A phenylalanine, sitting just after a proline in a short helical stretch, marked the middle of this site on a nucleoside kinase from Bacillaceae. The binder was a 113-residue nanobody, numbered here sequentially along its chain.

Target sequence: MIITYPLFIVTGISGSGKSATSLELQKIMVDLNVNVFDMDLIVNDENYQQACDNWLKIAYYSAYSGRYTVLFGHVPDPYNIEICDHFPFFSPVHYLHLYCNDEARTERLTARGKWTEKSIEYMNALSEKLVLEAQTSSPPIPAIDTSFTSPSQVAKLIKTWILKNFPK

Starting nanobody: DVQLVESGGGLVQPGGSLRLSCAASESFFRGAAMAWYRQGPGEQRELVAVITSSGGTEYADSVKGRFTISRDNAKNMVYLLMSNLRPEDTAVYYCNRSSNSPWGQGTQVTVSS

Modelled complex:
């Protein structure tokens, strides 16, 4: 029998707070059989599509062993996690989107020191597009505004969402 | 837009054969792993077979050795060759690339003596 497993994907572009949030989520999920991974840890620009499939392999074999996975990351065009070889083995796939306002994003990315004004404006526009896509998805993708909410509080909201969607 | 259409179902006797076809749009199909699912009366939809973009295959134990999934990348087609059919294979069969993608209408397979 091909057994399918749930998968949890928390999306968010640079500046959305996803990395800090993933670290906080790891701390509060320690007593559960759940992996929390940041997809950027093994990303290679030349092999991004393969990196997505490698993450899905890890998630699949973890689930076979009784341990579900939360992946943090935004998969940029032209790459697509949903065409990966291992994607059909997940049902359901639960998405959640992290976003912030333009001021918070600008402050966070400026503090990193490697972002130009032009590239930050691109990310602001991309964030607006992604929030709209989440709202208009069928079913709508839940979103969490990280502008004024600490990474630890955002992690608590995500934990609640995971537990609500955990298989019985 | 219609992204996929299943066909080739029908009524067949136990031990018989059928070949299901799935025509997909290029944008839906290109580069994607594809799969066949089935849903019997009163049952949940289950994954039956997967074919990767490179042609690797996986099957549910209940159909292994009897069903063969294949693909024609030039035509954006996926096939399921079903042999030695049993009454338990009676279901609506769907192709897709995941449970998160919209479903087609499916094609009914009925195995009855």
């Amino acid at each position: 029998m091909i057994i399918t497993y749930p998968l949890f994907i928390v999306t968010g572009i640079s500046g959305s707070g996803k990395s800090a949030t993933s670290l906080e989520l790891q701390k509060i999920m320690v007593d559960l059989n759940v992996n929390v991974f940041d997809m950027d840890l093994i990303v290679n620009d030349e092999n991004y599509q393969q990196a997505c499939d490698n993450w899905l392999k890890i998630a699949y074999y973890s689930a076979y062993s009784g341990r579900y996975t939360v992946l943090f990351g935004h998969v940029p065009d032209p790459y697509n996690i949903e065409i990966c070889d291992h994607f059909p083995f997940f049902s359901p796939v639960h998405y959640l989107h992290l976003y912030c306002n333009d001021e918070a994003r600008t402050e966070r990315l400026t503090a990193r020191g490697k972002w130009t004004e032009k590239s930050i404006e691109y990310m602001n526009a991309l964030s607006e597009k992604l929030v709209l896509e989440a709202q208009t998805s069928s079913p709508p993708i839940p979103a969490i505004d990280t502008s004024f909410t600490s990474p630890s509080q955002v992690a608590k909201l995500i934990k609640t969402w995971i537990l609500k969607n955990f298989p019985k | 837009d219609v992204q996929l259409v299943e066909s080739g179902g029908g009524l067949v006797q136990p031990g018989g054969s059928l070949r299901l076809s799935c025509a997909a749009s290029e944008s839906f199909f290109r580069g994607a792993a594809m799969a066949w699912y089935r849903q019997g009366p009163g049952e949940q939809r289950e994954l039956v077979a997967v074919i990767t973009s490179s042609g690797g295959t996986e099957y549910a134990d209940s159909v292994k050795g009897r069903f063969t999934i294949s693909r024609d990348n030039a035509k954006n087609m996926v096939y399921l060759l079903m042999s030695n059919l049993r009454p338990e294979d009676t279901a609506v069969y769907y192709c897709n690339r995941s449970s998160n993608s919209p479903w087609g209408q499916g094609t009914q397979v009925t195995v009855s003596s």

That phenylalanine was the target's F89. In the starting model, CDR1 lay against target I83, D85 and P88, CDR2 against D85, P88 and F89, and CDR3 against F87, S91 and V93, while the framework reached the target's N-terminus. All structures and effects came from computational prediction, and none was confirmed by experiment. Every substitution was made in the nanobody, and each candidate was compared with the parent sequence, the best design up to that point.

## Candidate 1: V50P/N100L

Engineered into the starting sequence, V50P/N100L was predicted to loosen binding greatly. V50 in CDR2 had rested against target P88 and F89, and N100 in CDR3 had hydrogen-bonded to the backbone of target V93. No reliable complex emerged. Proline may have distorted the CDR2 strand, and leucine's side chain cannot hydrogen-bond.

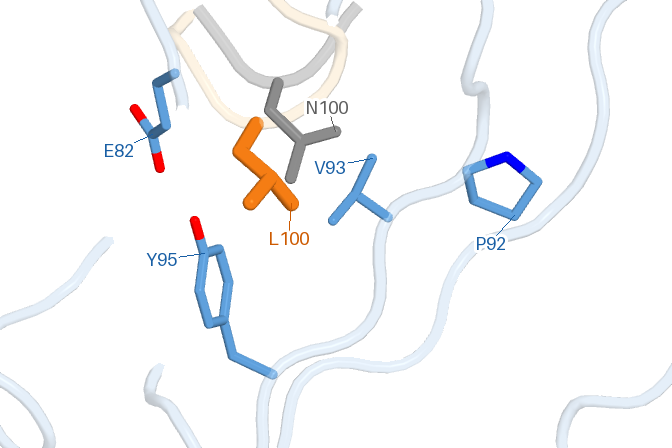
N100L beside target E82, P92, V93 and Y95, with the old side chain gray, the new one orange and target residues blue. Throughout, dashed lines are the polar contacts of just the one model drawn; the text goes by what most predictions agree on, which may be fewer bonds.

## Candidate 2: R30K/A35S/E58R

R30K/A35S/E58R appeared to improve predicted binding and became the parent sequence. In CDR1, positions 30 and 35 still only grazed target I83 and P88, respectively. R58 in CDR2 kept glutamate's contact with target F89 and added a hydrogen bond to target Y60, while the nanobody's R97 settled against target I83. The gain could not be assigned to any one substitution.

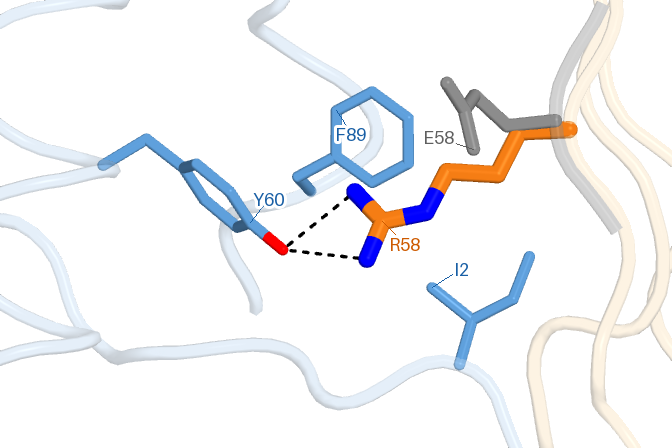
E58R with target I2, Y60 and F89.

## Candidate 3: G31L/Y59W

G31L/Y59W appeared highly detrimental to predicted binding. G31 in CDR1 had only brushed target I83, and Y59 in CDR2 target I2. The candidate could not be placed with confidence. Such marginal contacts explained little, though the added bulk may have fitted poorly.

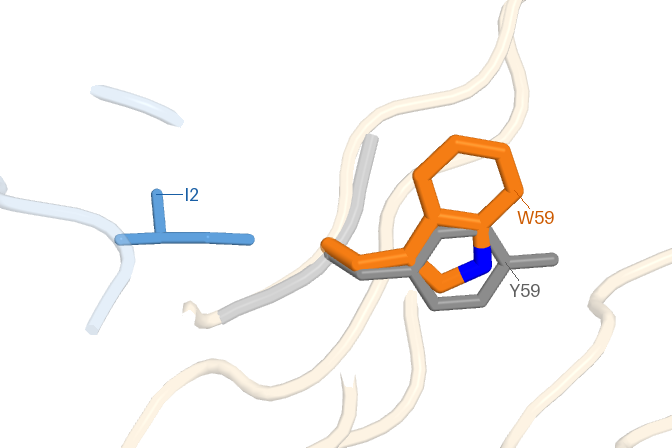
Y59W near target I2.

## Candidate 4: R58T

Introduced into the parent sequence, R58T tightened modelled binding and was carried forward. Threonine gave up the hydrogen bond to target Y60 but lay against both target I2 and F89. A short side chain bearing a methyl group probably suited this hydrophobic patch better than a long, charged one.

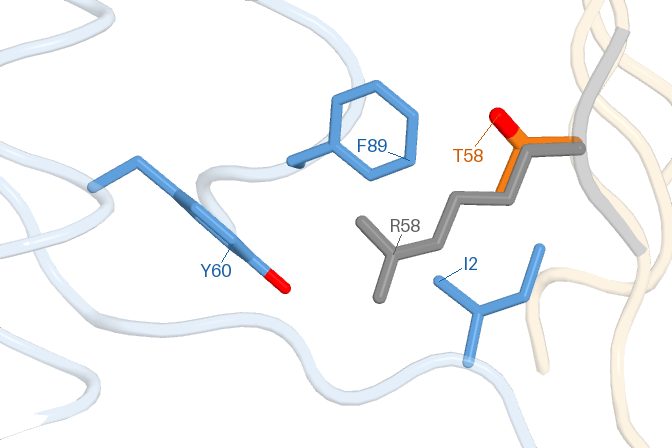
R58T with target I2, Y60 and F89.

## Candidate 5: K30M/R97F/N100L

K30M/R97F/N100L appeared to impair predicted binding severely. K30 had been peripheral, but in CDR3, R97 had leaned on target I83 and N100 had bonded to the target's V93 backbone. With all three polar side chains made hydrophobic, no dependable pose was found.

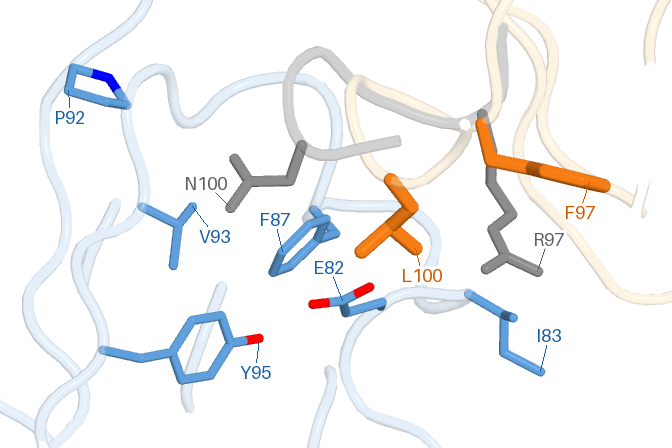
N100L and R97F laid onto the parent's pose, near target E82, I83, F87 and V93.

## Candidate 6: S99G

S99G appeared detrimental to predicted binding, so the parent sequence kept its serine. That CDR3 residue had hydrogen-bonded to target S91, which glycine hardly reached. Losing the hydroxyl with nothing in return was the likely cost.

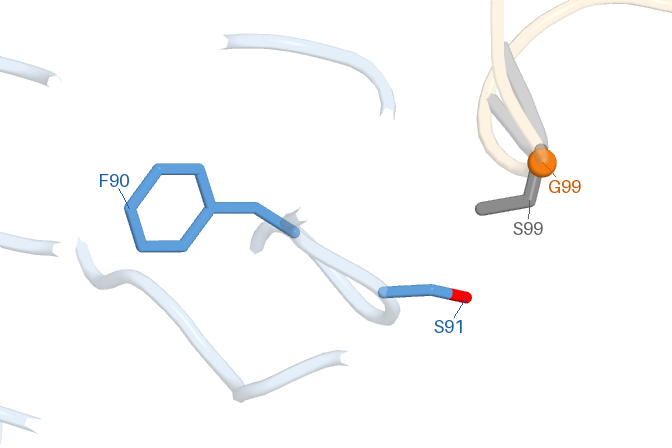
S99G beside target F90 and S91.

## Candidate 7: S35A/S99G

Built into the parent sequence, S35A/S99G was predicted to tighten binding, and it became the new parent. The restored A35 nestled against target P88, and G99 made a main-chain hydrogen bond with target F90. In the framework, Y37 bonded to the target's P88 backbone and L47 met target T4 and F89, although R97 left target I83.

Only S35A separated this candidate from the previous one, so alanine made the difference when glycine was present. Its methyl probably suited the proline ring better than a hydroxyl did, letting the neighbouring residues seat more closely.

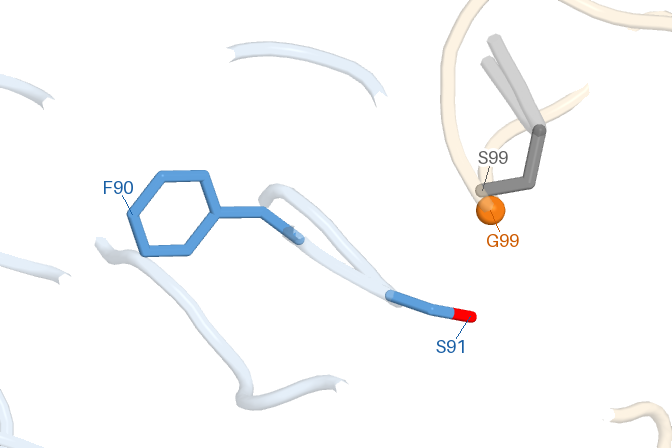
S99G, here accompanied by S35A, beside target F90 and S91.

## Candidate 8: R97I/N100F

R97I/N100F appeared to weaken predicted binding drastically. In the new parent, R97 formed a salt bridge with target E82, and N100 still held the target's V93 backbone. Neither hydrophobic replacement could supply those polar interactions, which may be why no credible complex formed.

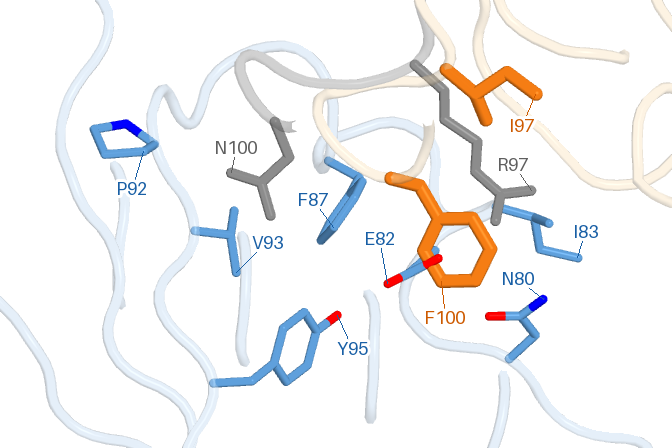
N100F and R97I laid onto the parent's pose, near target E82, I83, V93 and Y95.

## Candidate 9: T52Y/S101Y

T52Y/S101Y appeared very unfavorable for predicted binding. Y52 in CDR2 touched target D85, as threonine had. Position 101 in CDR3, formerly skimming target S138 and P139, now hydrogen-bonded to target E82. Meanwhile R97 lost its packing against E82, and G99 its bond to target F90, suggesting that the new bulk displaced CDR3.

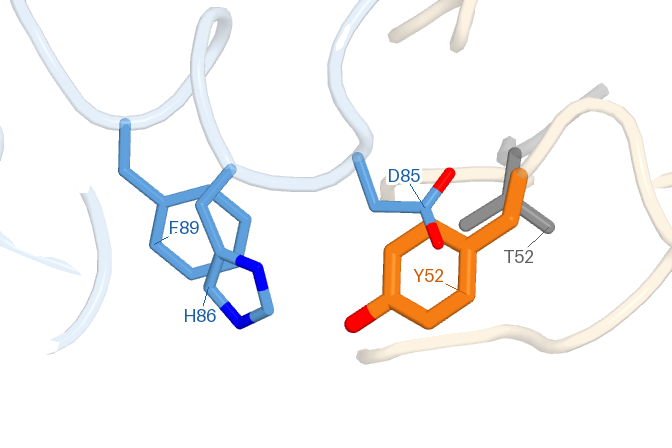
T52Y with target D85, H86 and F89.

## Candidate 10: G99F

Placed in the parent sequence, G99F loosened modelled binding. The ring reached target T4, S91 and P92, and N100 gained contact with target F87. However, the main-chain bond to target F90 disappeared, as did the packing of A35 against target P88 and R97 against target E82. The ring seemed to gain its surface by unseating the rest.

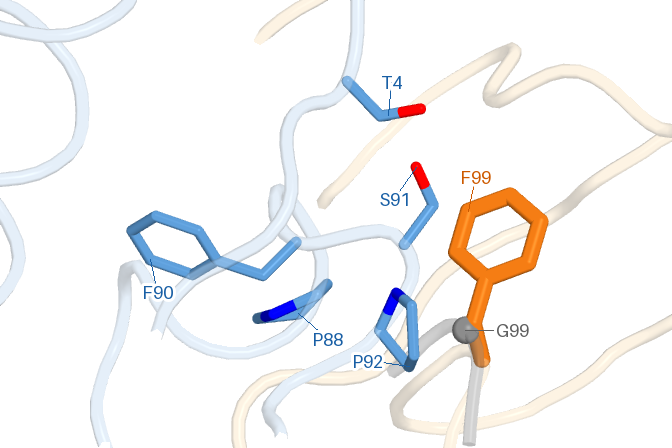
G99F among target T4, P88, F90, S91 and P92.

## Candidate 11: T58E/G99P/N100S

T58E/G99P/N100S appeared to harm predicted binding greatly, leaving no trustworthy pose. It put a charge back beside target F89, stiffened the backbone that had paired with target F90, and shortened the side chain that had reached target V93. Any of these could have contributed.

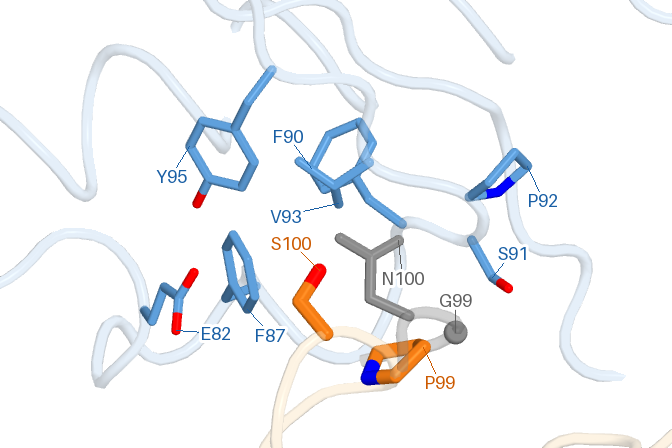
N100S and G99P near target F90, S91, P92 and V93.

## Candidate 12: N100R

N100R appeared detrimental to predicted binding. Arginine lay along target E82, V93 and Y95 and formed a salt bridge with E82, but asparagine's hydrogen bond to the V93 backbone was gone. That short, directional bond was apparently worth more than another positive charge at a glutamate already paired with R97.

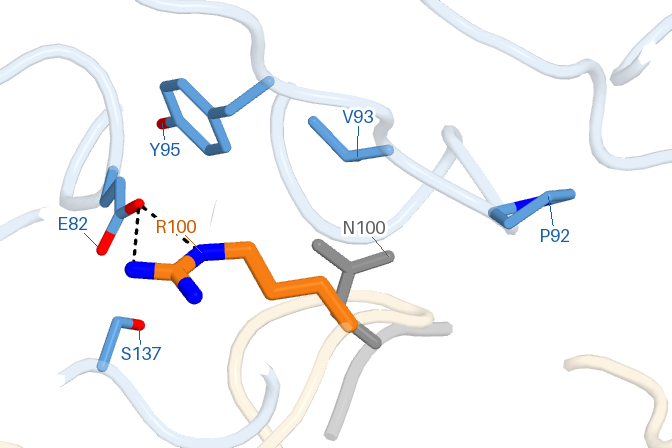
N100R with target E82, P92, V93 and Y95.

## Candidate 13: S98L

Engineered into the parent sequence, S98L was predicted to loosen binding sharply. This CDR3 serine had sat against target F87, and the leucine version gave no convincing complex. Although leucine generally pairs well with aromatic rings, there was probably too little room for it here.

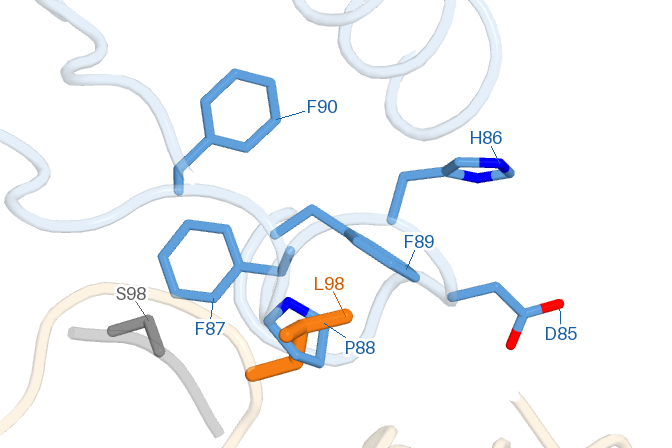
S98L laid onto the parent's pose, near target F87, P88 and F90.

## Candidate 14: V50T/G99D

V50T/G99D appeared to impair predicted binding badly. T50 kept target F89 but lost P88, while D99 traded the main-chain bond with target F90 for a hydrogen bond to S91. A35 and Y37 also let go of target P88, and L47 of target T4. Either a hydroxyl in the nonpolar centre or an aspartate in place of glycine could have shifted the fit.

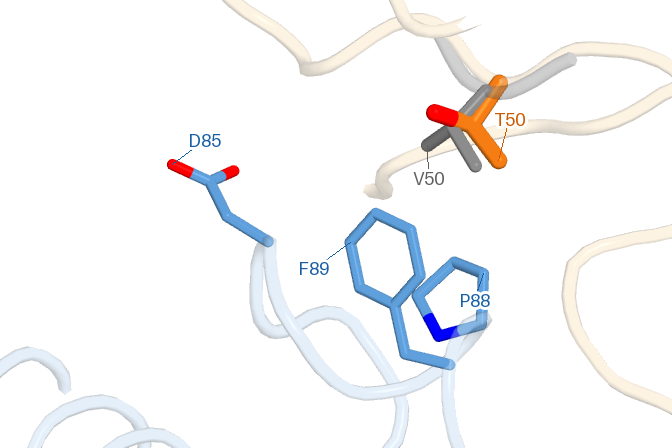
V50T with target D85, P88 and F89.

## Candidate 15: G31I/G99W/S101L

G31I/G99W/S101L appeared strongly detrimental to predicted binding, and its pose was unresolved. G31 and S101 had been at the margins, near target I83 and S138/P139 respectively, whereas G99 had bonded to target F90. Tryptophan may have crowded that spot as phenylalanine seemed to, but its effect was not isolated.

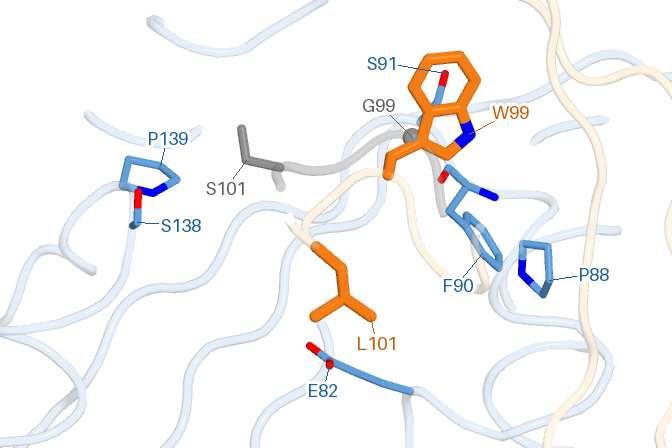
G99W and S101L near target F90, S91, S138 and P139.

## Candidate 16: R97D

Made in the parent sequence, R97D greatly loosened modelled binding, with no reliable placement on the target. Arginine had formed a salt bridge with target E82. Aspartate was shorter and carried the same charge as that glutamate, so attraction presumably gave way to repulsion.

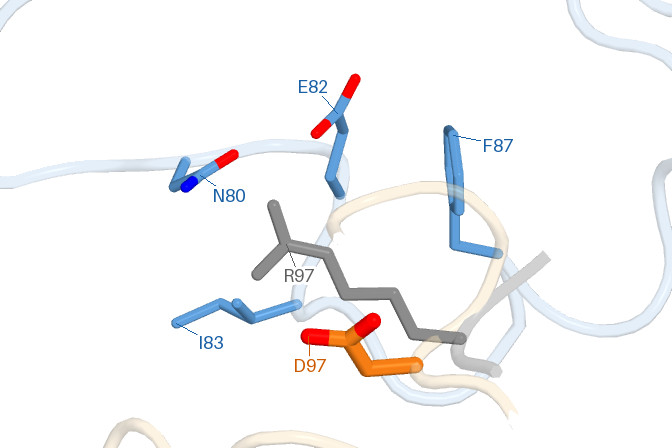
R97D with target N80, E82, I83 and F87.

## Candidate 17: K30R/G31D/G99P

K30R/G31D/G99P appeared to damage predicted binding severely and yielded no well-defined complex. Positions 30 and 31 had made only glancing contact with target I83. Proline has no amide hydrogen and restricts the backbone, so it may have disrupted the pairing of position 99 with target F90, though G31D could also have mattered.

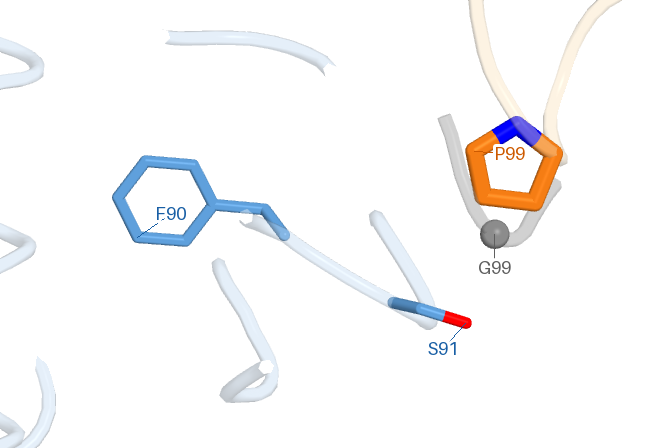
G99P beside target F90 and S91.

## Candidate 18: V50M/G99L

V50M/G99L appeared highly detrimental to predicted binding. V50 had fitted against target P88 and F89, and G99 against the target's F90 backbone. Both replacements were larger and may have overfilled these close contacts, but without a dependable pose their effects could not be separated.

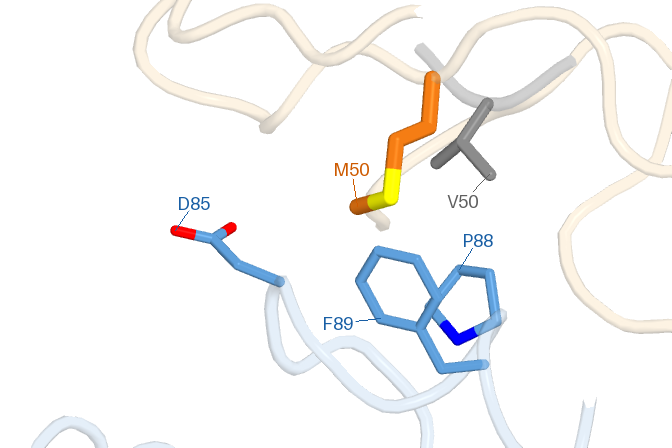
V50M with target D85, P88 and F89.

## What the predictions favored

Candidate 7 was the best design overall, with a confidently modelled interface and far better predicted binding than the start. Its net substitutions were R30K/E58T/S99G.

Final nanobody: DVQLVESGGGLVQPGGSLRLSCAASESFFKGAAMAWYRQGPGEQRELVAVITSSGGTTYADSVKGRFTISRDNAKNMVYLLMSNLRPEDTAVYYCNRSGNSPWGQGTQVTVSS

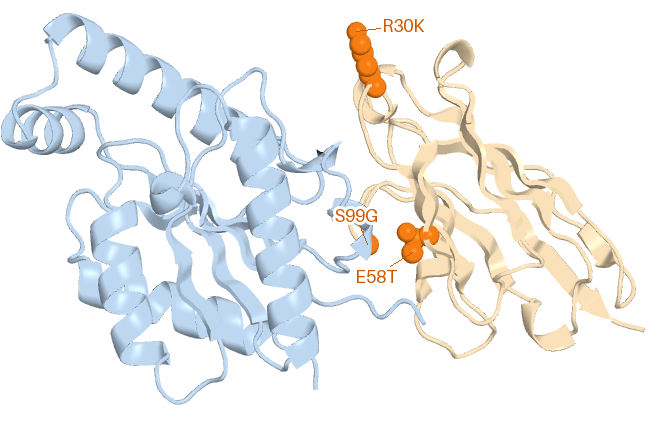
The final complex, with the target pale blue, the nanobody pale orange and the side chains that differ from the start as orange spheres.

The predictions favored compact, largely nonpolar side chains around target P88 and F89: the nanobody's A35, V50 and T58, supported by framework Y37 and L47. The nanobody's A32 and A33 met target I83, T52 met target D85, and D61 held target M1, though these contacts were never tested individually.

In CDR3, the models favored a positive R97 facing target E82, a small residue at 98 against target F87, and the N100 amide for the target's V93 backbone. Glycine at 99 allowed main-chain pairing with target F90, but was favored only alongside A35.

The changes to avoid were bulk at 98 or 99, a negative charge at 97, and loss of the hydrogen bond from 100. Candidates that replaced V50 or G31, or introduced proline, also fared poorly, though always with other substitutions present. Above all, the predictions favored keeping the close backbone fit over adding contacts with larger side chains.